# Side-chain swaps in a nanobody against Veg protein

The target is Veg protein from Clostridia.

Target sequence: MKRNIGELNLVKEKISSLKGETVEMSINRGRKKIDNVSATVKDVYPSVFTVRIESARQPLQTFSYFDILCGNVKIQ

Starting nanobody, numbered sequentially along the chain: QVQLQESGGGLVQAGGSLRLSCVASGRSISSWIMVWFRQAPGKERKFVAAIVGGSADYAESVKGRFTISRDNAKNTVHLQMNSLKPEDTAVYYCHSVDSRYNENYWGKGTQVTVSS

Here is the predicted structure of the unmutated complex.
């Protein structure tokens, strides 16, 4: 499926609306490993956003909106 | 596995400039998210700047003064810091994300101290 600017903007708007909220995330870590975690959306920037995952060894993590668009990261 | 090594920190007078570098070893970072964070004493790590592809994001407090750039040939990310203020005093951390695996890597940090 071809990605376009409208889809990217919708993802950005969704993530922006979740700032400060705790959501369930599915994160593809490769090697058939998918992490299902509770994550708090911290900061939202034009190209990336950050989350805090208390269950992770390194709680502060960064994702691009493309990670959402391509399905490597899902908000549930 | 990937290792990140920051350099370029030091002591500088307010109004001065520093250029931080983060060299990655182990794998190419050309397609990765590269981020600078900083941590002042007693505070949480805070976002400073990120580069994703050809796009750069900045925290409002550094916009116009700091520039993030990437040199894929040298597997290196830079943070040019101009018009430095005492509030910029912190340990600066290079942070990278391999978007294929969403694996997060952190450097050990480099100290930047801006004296008034």
């Amino acid at each position: 499926m071809k990605r376009n600017i409208g889809e990217l903007n919708l993802v950005k708007e969704k993530i922006s609306s979740l700032k400060g909220e705790t959501v369930e995330m599915s994160i593809n870590r490769g090697r058939k490993k998918i992490d299902n975690v509770s994550a708090t959306v911290k900061d939202v920037y034009p190209s990336v956003f950050t989350v805090r995952i208390e269950s992770a060894r390194q709680p502060l993590q960064t994702f691009s909106y493309f990670d959402i668009l391509c399905g490597n990261v899902k908000i549930q | 596995q990937v290792q990140l090594q920051e350099s370029g920190g030091g002591l500088v007078q307010a109004g001065g400039s520093l250029r931080l570098s983060c060299v990655a070893s182990g794998r190419s970072i050309s397609s990765w998210i590269m981020v600078w964070f900083r941590q002042a004493p007693g505070k949480e790590r805070k976002f400073v700047a990120a580069i994703v592809g050809g796009s750069a994001d900045y925290a409002e407090s550094v916009k116009g003064r700091f520039t993030i750039s990437r040199d894929n040939a040298k597997n290196t990310v830079h943070l040019q810091m101009n018009s430095l203020k005492p509030e910029d005093t912190a340990v600066y951390y290079c942070h990278s994300v391999d978007s294929r695996y969403n694996e997060n890597y952190w450097g050990k940090g480099t100290q930047v101290t801006v004296s008034s």

All structures and binding outcomes here are computed predictions, not laboratory measurements.

## Val97→Ala + Asn102→Gln

With these CDR3 swaps, predicted affinity is essentially unchanged. Val97 rests on the target's Thr62, which alanine hardly reaches. Asn102 packs against the target's Ile27 and Phe63 and hydrogen-bonds with Asn28 and Arg29, whereas glutamine only brushes Arg29. These losses have surprisingly little effect, and the starting nanobody remains the working design.

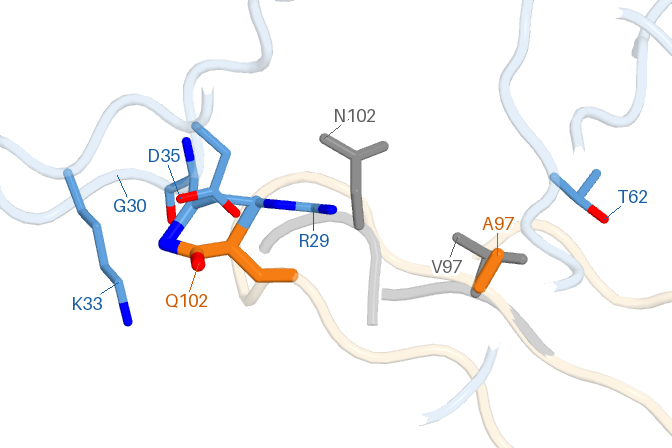
Val97→Ala + Asn102→Gln near target Arg29 and Thr62, with old side chains in gray (overlaid on the new pose), new ones in orange and target residues in blue. Only one of the repeated predictions is pictured each time, with dashes for its possible hydrogen bonds; the text follows the consensus of the predictions, so the two can differ.

## Trp32→Asp + Asn104→Gln

Predicted affinity increases, and this candidate becomes the working design. In CDR3, the longer Gln104 keeps asparagine's packing on target Gln61 and adds a hydrogen bond to the Thr62 backbone, although the nanobody's Asn102 loses target Ile27. Position 32 in CDR1 has no lasting contact before or after. The new bond is a plausible cause, but neither swap is tested alone.

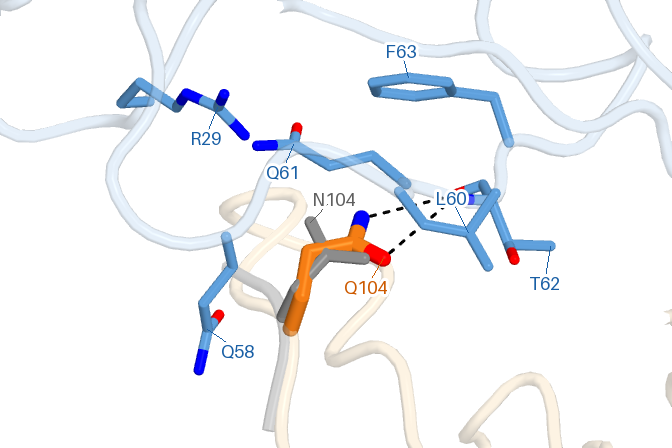
Asn104→Gln beside target Gln61, Thr62 and Phe63.

## Arg100→Trp

The model rates binding about as likely as before. Arg100 in CDR3 grazes target Asn72, while tryptophan hydrogen-bonds to it through its own backbone. Such a bond needs no indole ring, so the bulk may add little. Arginine stays.

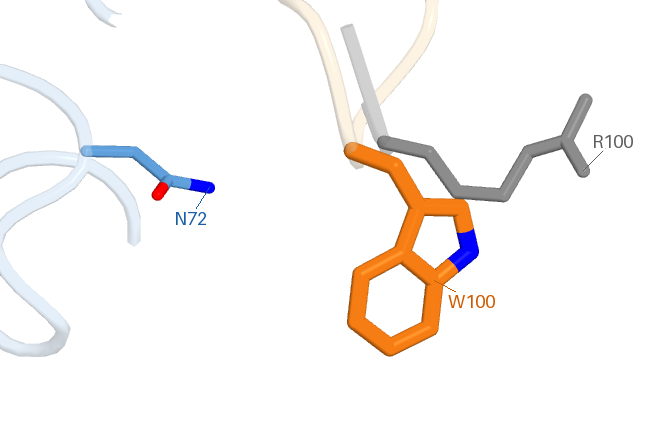
Arg100→Trp beside target Asn72.

## Asp57→Gly

Predicted affinity decreases, so the swap is dropped. Asp57 in CDR2 packs against the target's Tyr45–Pro46–Ser47 loop, hydrogen-bonding to Ser47 and to the backbone of Ser47 and Val48. Glycine only skims Pro46 and Ser47. A carboxylate is a good partner for backbone amides and hydroxyls, and its removal probably costs the nanobody an anchor.

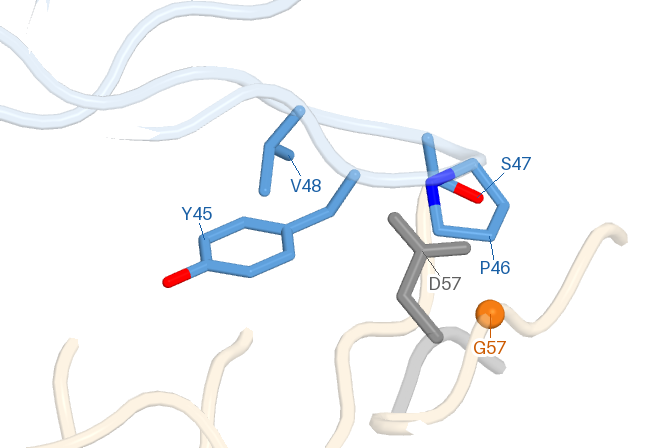
Asp57→Gly at target Tyr45, Pro46, Ser47 and Val48.

## Val35→Phe + Asp57→Glu + Arg100→Gly + Asn102→Gln

This candidate is far less likely to bind, by the model, and is discarded. No reliable pose emerges, so new contacts cannot be read. The swaps lengthen Asp57, enlarge a CDR1 residue near target Thr62 and alter CDR3 beside target Asn72 and Arg29. Their effects cannot be separated.

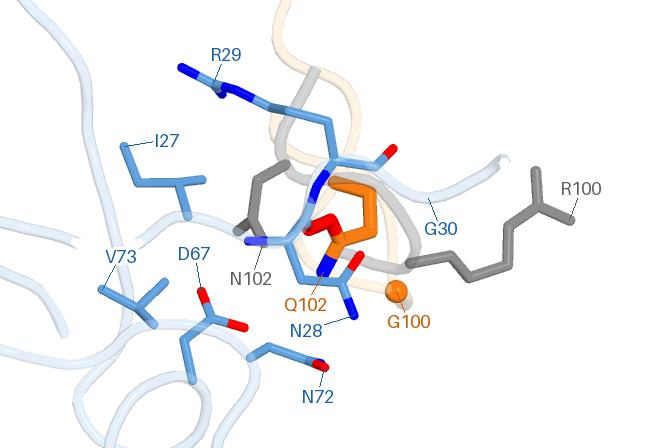
Asn102→Gln + Arg100→Gly, with target Arg29, Asp67 and Asn72.

## Asp57→Ser + Ala59→Ile + Ser99→Ile + Tyr101→Lys

The modelled interface deteriorates, and the working design stands. Ser57 retains target Pro46 and a hydrogen bond to Ser47, but loses the bonds to the target backbone. In CDR3, Lys101 keeps tyrosine's contact with target Arg29 but not Gly30, and brings like charges together. Ile59 finds no stable partner. Ile99 gains a backbone hydrogen bond to target Asn72, and the nanobody's Glu44 forms a salt bridge with target Lys42, apparently without compensating.

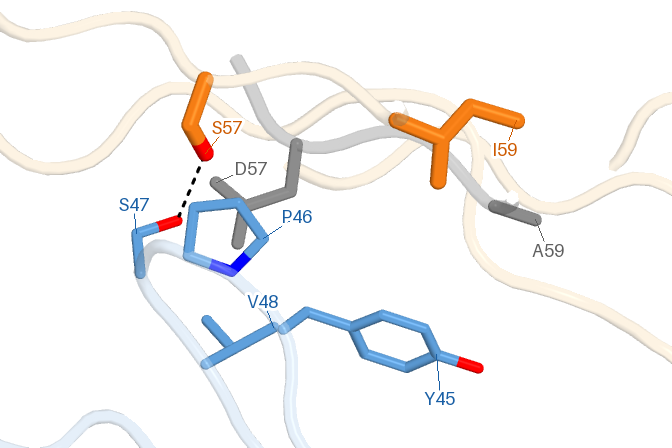
Asp57→Ser + Ala59→Ile along target Tyr45 to Val48.

## Ile33→Phe + Asp57→Gly

Predicted affinity falls, and neither swap is kept. Phe33 in CDR1 extends isoleucine's packing on target Phe63 and Ser64 to Val48 and Thr62, but Gly57 again forfeits aspartate's hydrogen bonds. Glycine alone is already unfavorable, so phenylalanine may be harmless, though it brings no rescue.

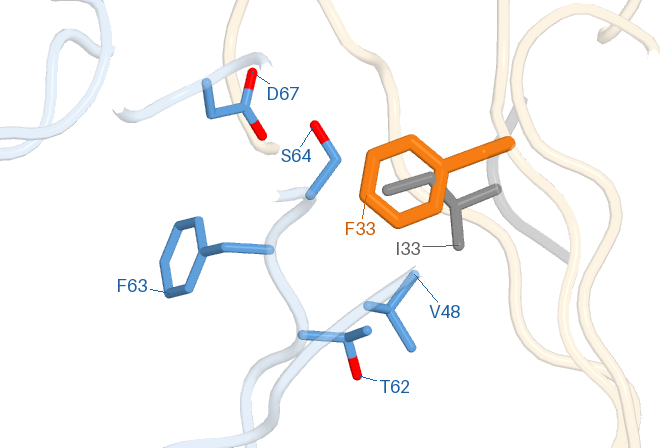
Ile33→Phe among target Val48, Thr62, Phe63 and Ser64.

## Ala50→Leu

Predicted affinity holds level, and alanine stays. Leucine at this CDR2 position covers target Ser47 as well as Val48. Elsewhere, the nanobody's Glu44 and Lys46 form salt bridges with target Lys42 and Asp43, while its Ile33 loses target Ser64. More contacts do not necessarily mean a better prediction.

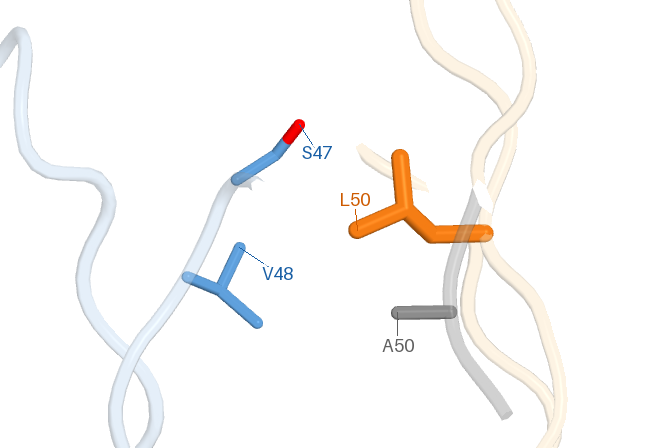
Ala50→Leu against target Ser47 and Val48.

## Ser55→Val + Asp57→Leu + Val97→Ile + Ser99→Arg

Predicted affinity decreases sharply, with no dependable pose, and the candidate is set aside. Leucine resembles aspartate in shape, but its side chain cannot hydrogen-bond to the target loop. That makes position 57 a suspect, although the accompanying swaps near target Ser47, Thr62 and Asn72 may contribute.

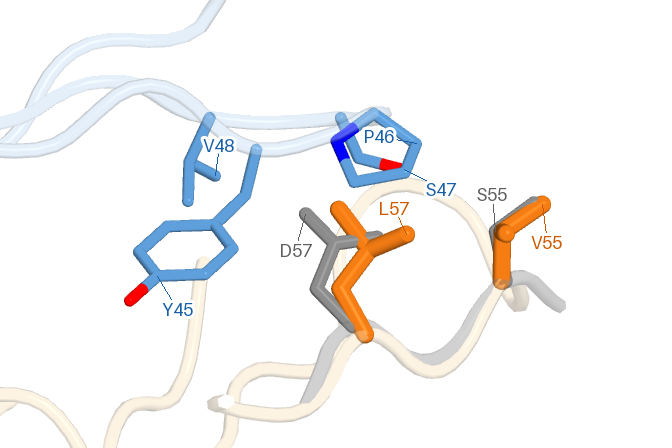
Asp57→Leu + Ser55→Val, overlaid on the working design's pose, with target Tyr45 to Val48.

## Asp57→Trp

Binding becomes far less likely, by the model, so aspartate stays. This swap alone leaves the nanobody without a credible pose. Tryptophan removes the carboxylate and is probably too bulky to fit against target Pro46 and Ser47.

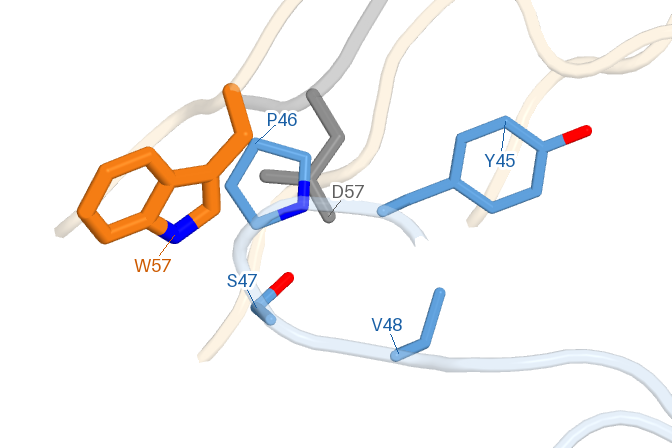
Asp57→Trp with target Tyr45, Pro46, Ser47 and Val48.

## Glu103→Phe

The modelled interface improves, giving a new working design. Glu103 in CDR3 has no persistent contact, whereas phenylalanine packs on target Arg29. Aromatic rings suit arginine's flat, charged tip and its aliphatic stem, which may explain the gain. The nanobody's Tyr101 also reaches target Asn28, Arg100 hydrogen-bonds through its backbone to target Asn72, and Ile33 picks up target Val48.

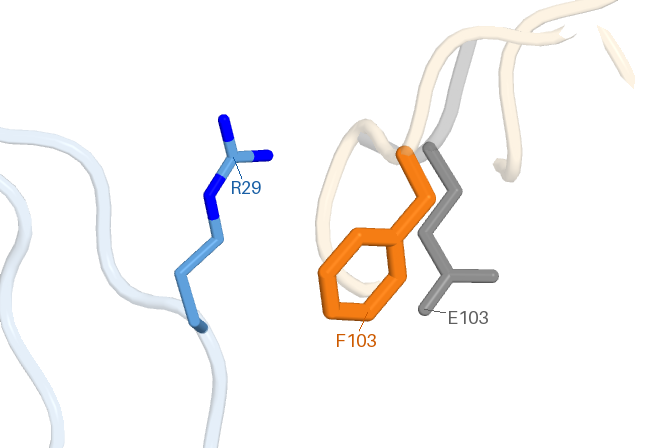
Glu103→Phe beside target Arg29.

## Ser55→Lys + Ala56→Thr + Ala59→Ile + Phe103→Tyr

Predicted affinity rises, and all four swaps enter the working design. In CDR2, Ile59 packs on target Tyr45, which alanine only grazes, while Lys55 and Thr56 make little or no contact. Tyr103 preserves the packing on target Arg29. The nanobody's Ala50, Val52 and Asn102 lose contacts with target Val48, Ser47 and Asp67, respectively. Hydrophobic packing by Ile59 may help, but it is not isolated, and it was absent from the earlier candidate pairing Ile59 with Ser57.

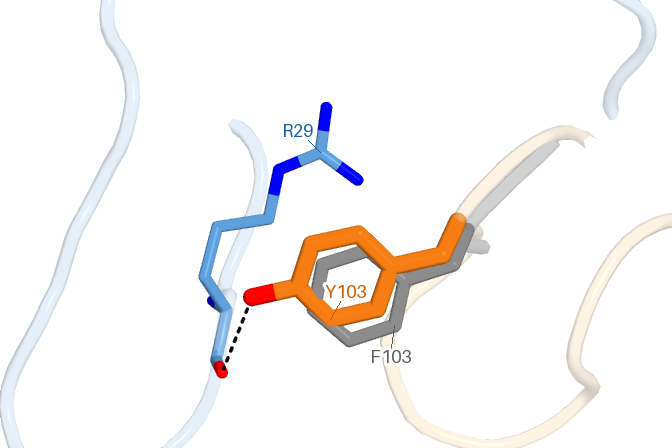
Phe103→Tyr beside target Arg29.

## Ile33→Val

There is no appreciable change in predicted affinity, and isoleucine is retained. The shorter valine trades packing on target Val48, Phe63 and Ser64 for glancing contacts, while the nanobody's Val52 regains target Ser47. This position seems to tolerate a smaller hydrophobic residue.

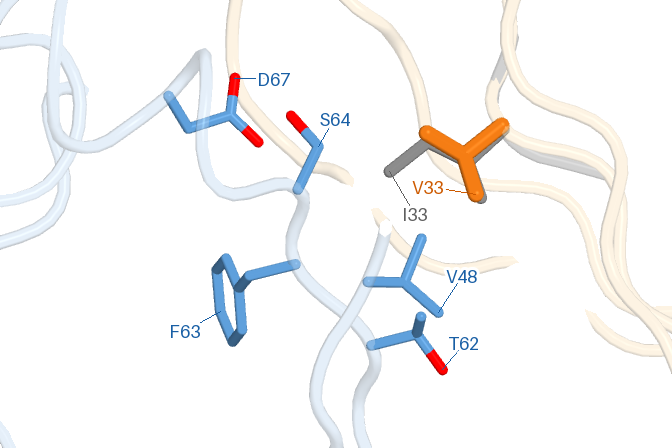
Ile33→Val near target Val48, Thr62, Phe63 and Ser64.

## Val35→Ser

The candidate is about as likely to bind, by the model, and valine stays. Val35 only just reaches target Thr62 and serine has no regular contact, so there is probably little to lose.

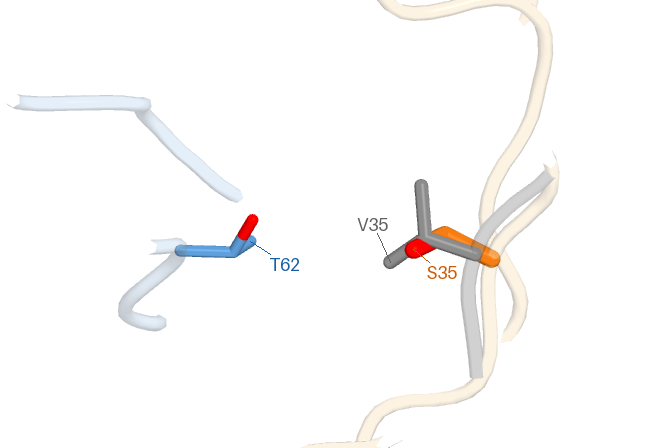
Val35→Ser near target Thr62.

## Tyr101→Glu

Predicted affinity decreases, and the swap is rejected. Tyrosine lies across target Asn28, Arg29 and Gly30. Glutamate keeps only Arg29, through packing and a backbone hydrogen bond, and forms no salt bridge despite its opposite charge. Since lysine also covers less of this stretch, the ring's breadth seems more useful than either charge.

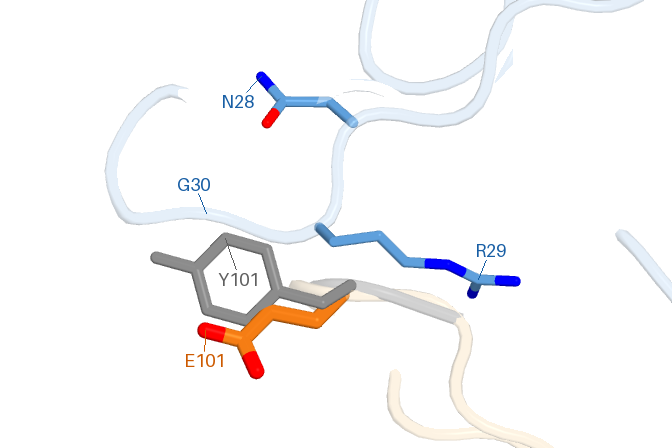
Tyr101→Glu against target Asn28, Arg29 and Gly30.

## Asp57→Thr

The modelled interface deteriorates, leaving the working design as it is. Like serine, threonine keeps target Pro46 and a hydrogen bond to Ser47 but misses the target backbone. The nanobody's Ile33 and Ile59 also lose target Phe63 and Tyr45. A hydroxyl appears to be only a partial substitute for the carboxylate.

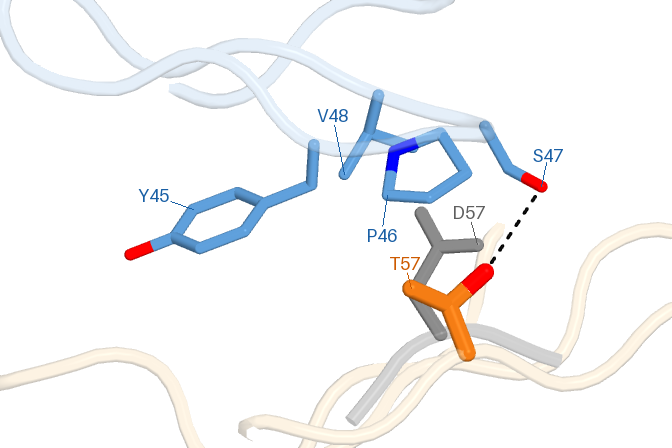
Asp57→Thr at target Tyr45, Pro46, Ser47 and Val48.

## Asp57→Ser + Ile59→Ala + Tyr103→Arg + Gln104→His

Predicted affinity drops steeply, and the candidate is not kept. With no trustworthy pose, the cause is uncertain. The swaps remove the carboxylate, shrink the side chain on target Tyr45, put a positive charge near target Arg29 and replace the glutamine bonded to target Thr62, so several losses may add up.

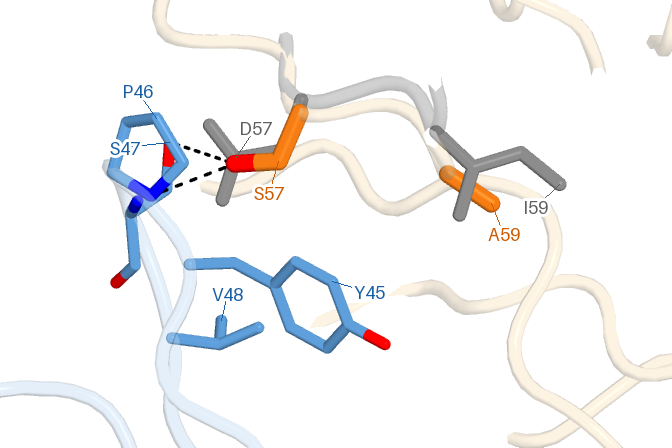
Asp57→Ser + Ile59→Ala, with target Tyr45 to Val48.

## Asp57→Glu + Tyr103→His

The model finds this candidate less likely to bind, and it is not adopted. Glutamate keeps the charge and still hydrogen-bonds to target Ser47, but loses Tyr45 and the Val48 backbone. His103 packs on target Arg29 and adds a hydrogen bond to its backbone, while the nanobody's Ile33 and Ile59 lose packing. Glutamate may simply be too long, though histidine's share is unknown.

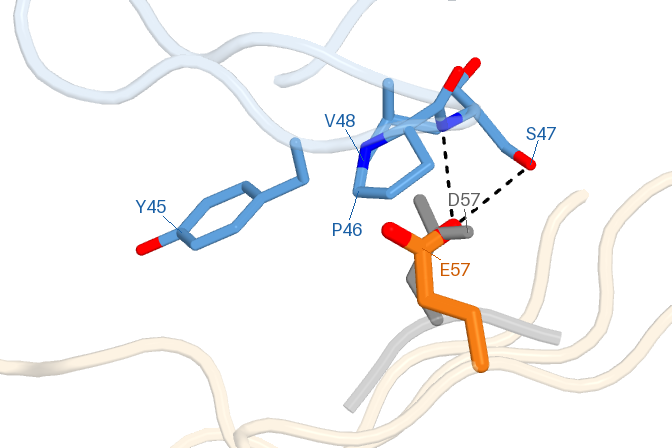
Asp57→Glu at target Tyr45, Pro46, Ser47 and Val48.

## The resulting design

The best design carries Trp32→Asp + Ser55→Lys + Ala56→Thr + Ala59→Ile + Glu103→Tyr + Asn104→Gln. Its predicted affinity is far higher than the starting nanobody's, and its interface is modelled with confidence.

Final sequence: QVQLQESGGGLVQAGGSLRLSCVASGRSISSDIMVWFRQAPGKERKFVAAIVGGKTDYIESVKGRFTISRDNAKNTVHLQMNSLKPEDTAVYYCHSVDSRYNYQYWGKGTQVTVSS

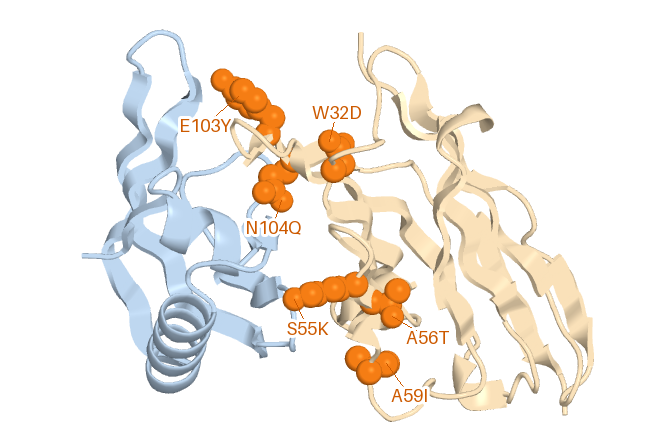
The whole final complex, with the target pale blue, the nanobody pale orange and side chains that differ from the start as orange spheres.

## What this target wants from a binder

The predictions most clearly favor aspartate at nanobody position 57, whose short carboxylate side chain hydrogen-bonds to target Ser47 and the adjoining backbone. They also favor aromatic rings at 101 and 103, against the target's Asn28–Gly30 stretch. Gln104, bonded to the target's Thr62 backbone, and Ile59, on target Tyr45, belong to favored combinations, with their individual contributions unresolved.

The nanobody's Phe37, Phe47, His95 and Trp106 are never varied, but supply modelled contacts with target Tyr45, Val48, Gln58, Leu60 and Thr62. Positions 33, 35, 50 and 100 tolerate the single swaps tried, without predicted gain.

The predictions argue against replacing Asp57, especially with something bulky, and against trading Tyr101 for a charged residue. Extra packing or salt bridges elsewhere do not make up for losing Asp57 in any candidate modelled.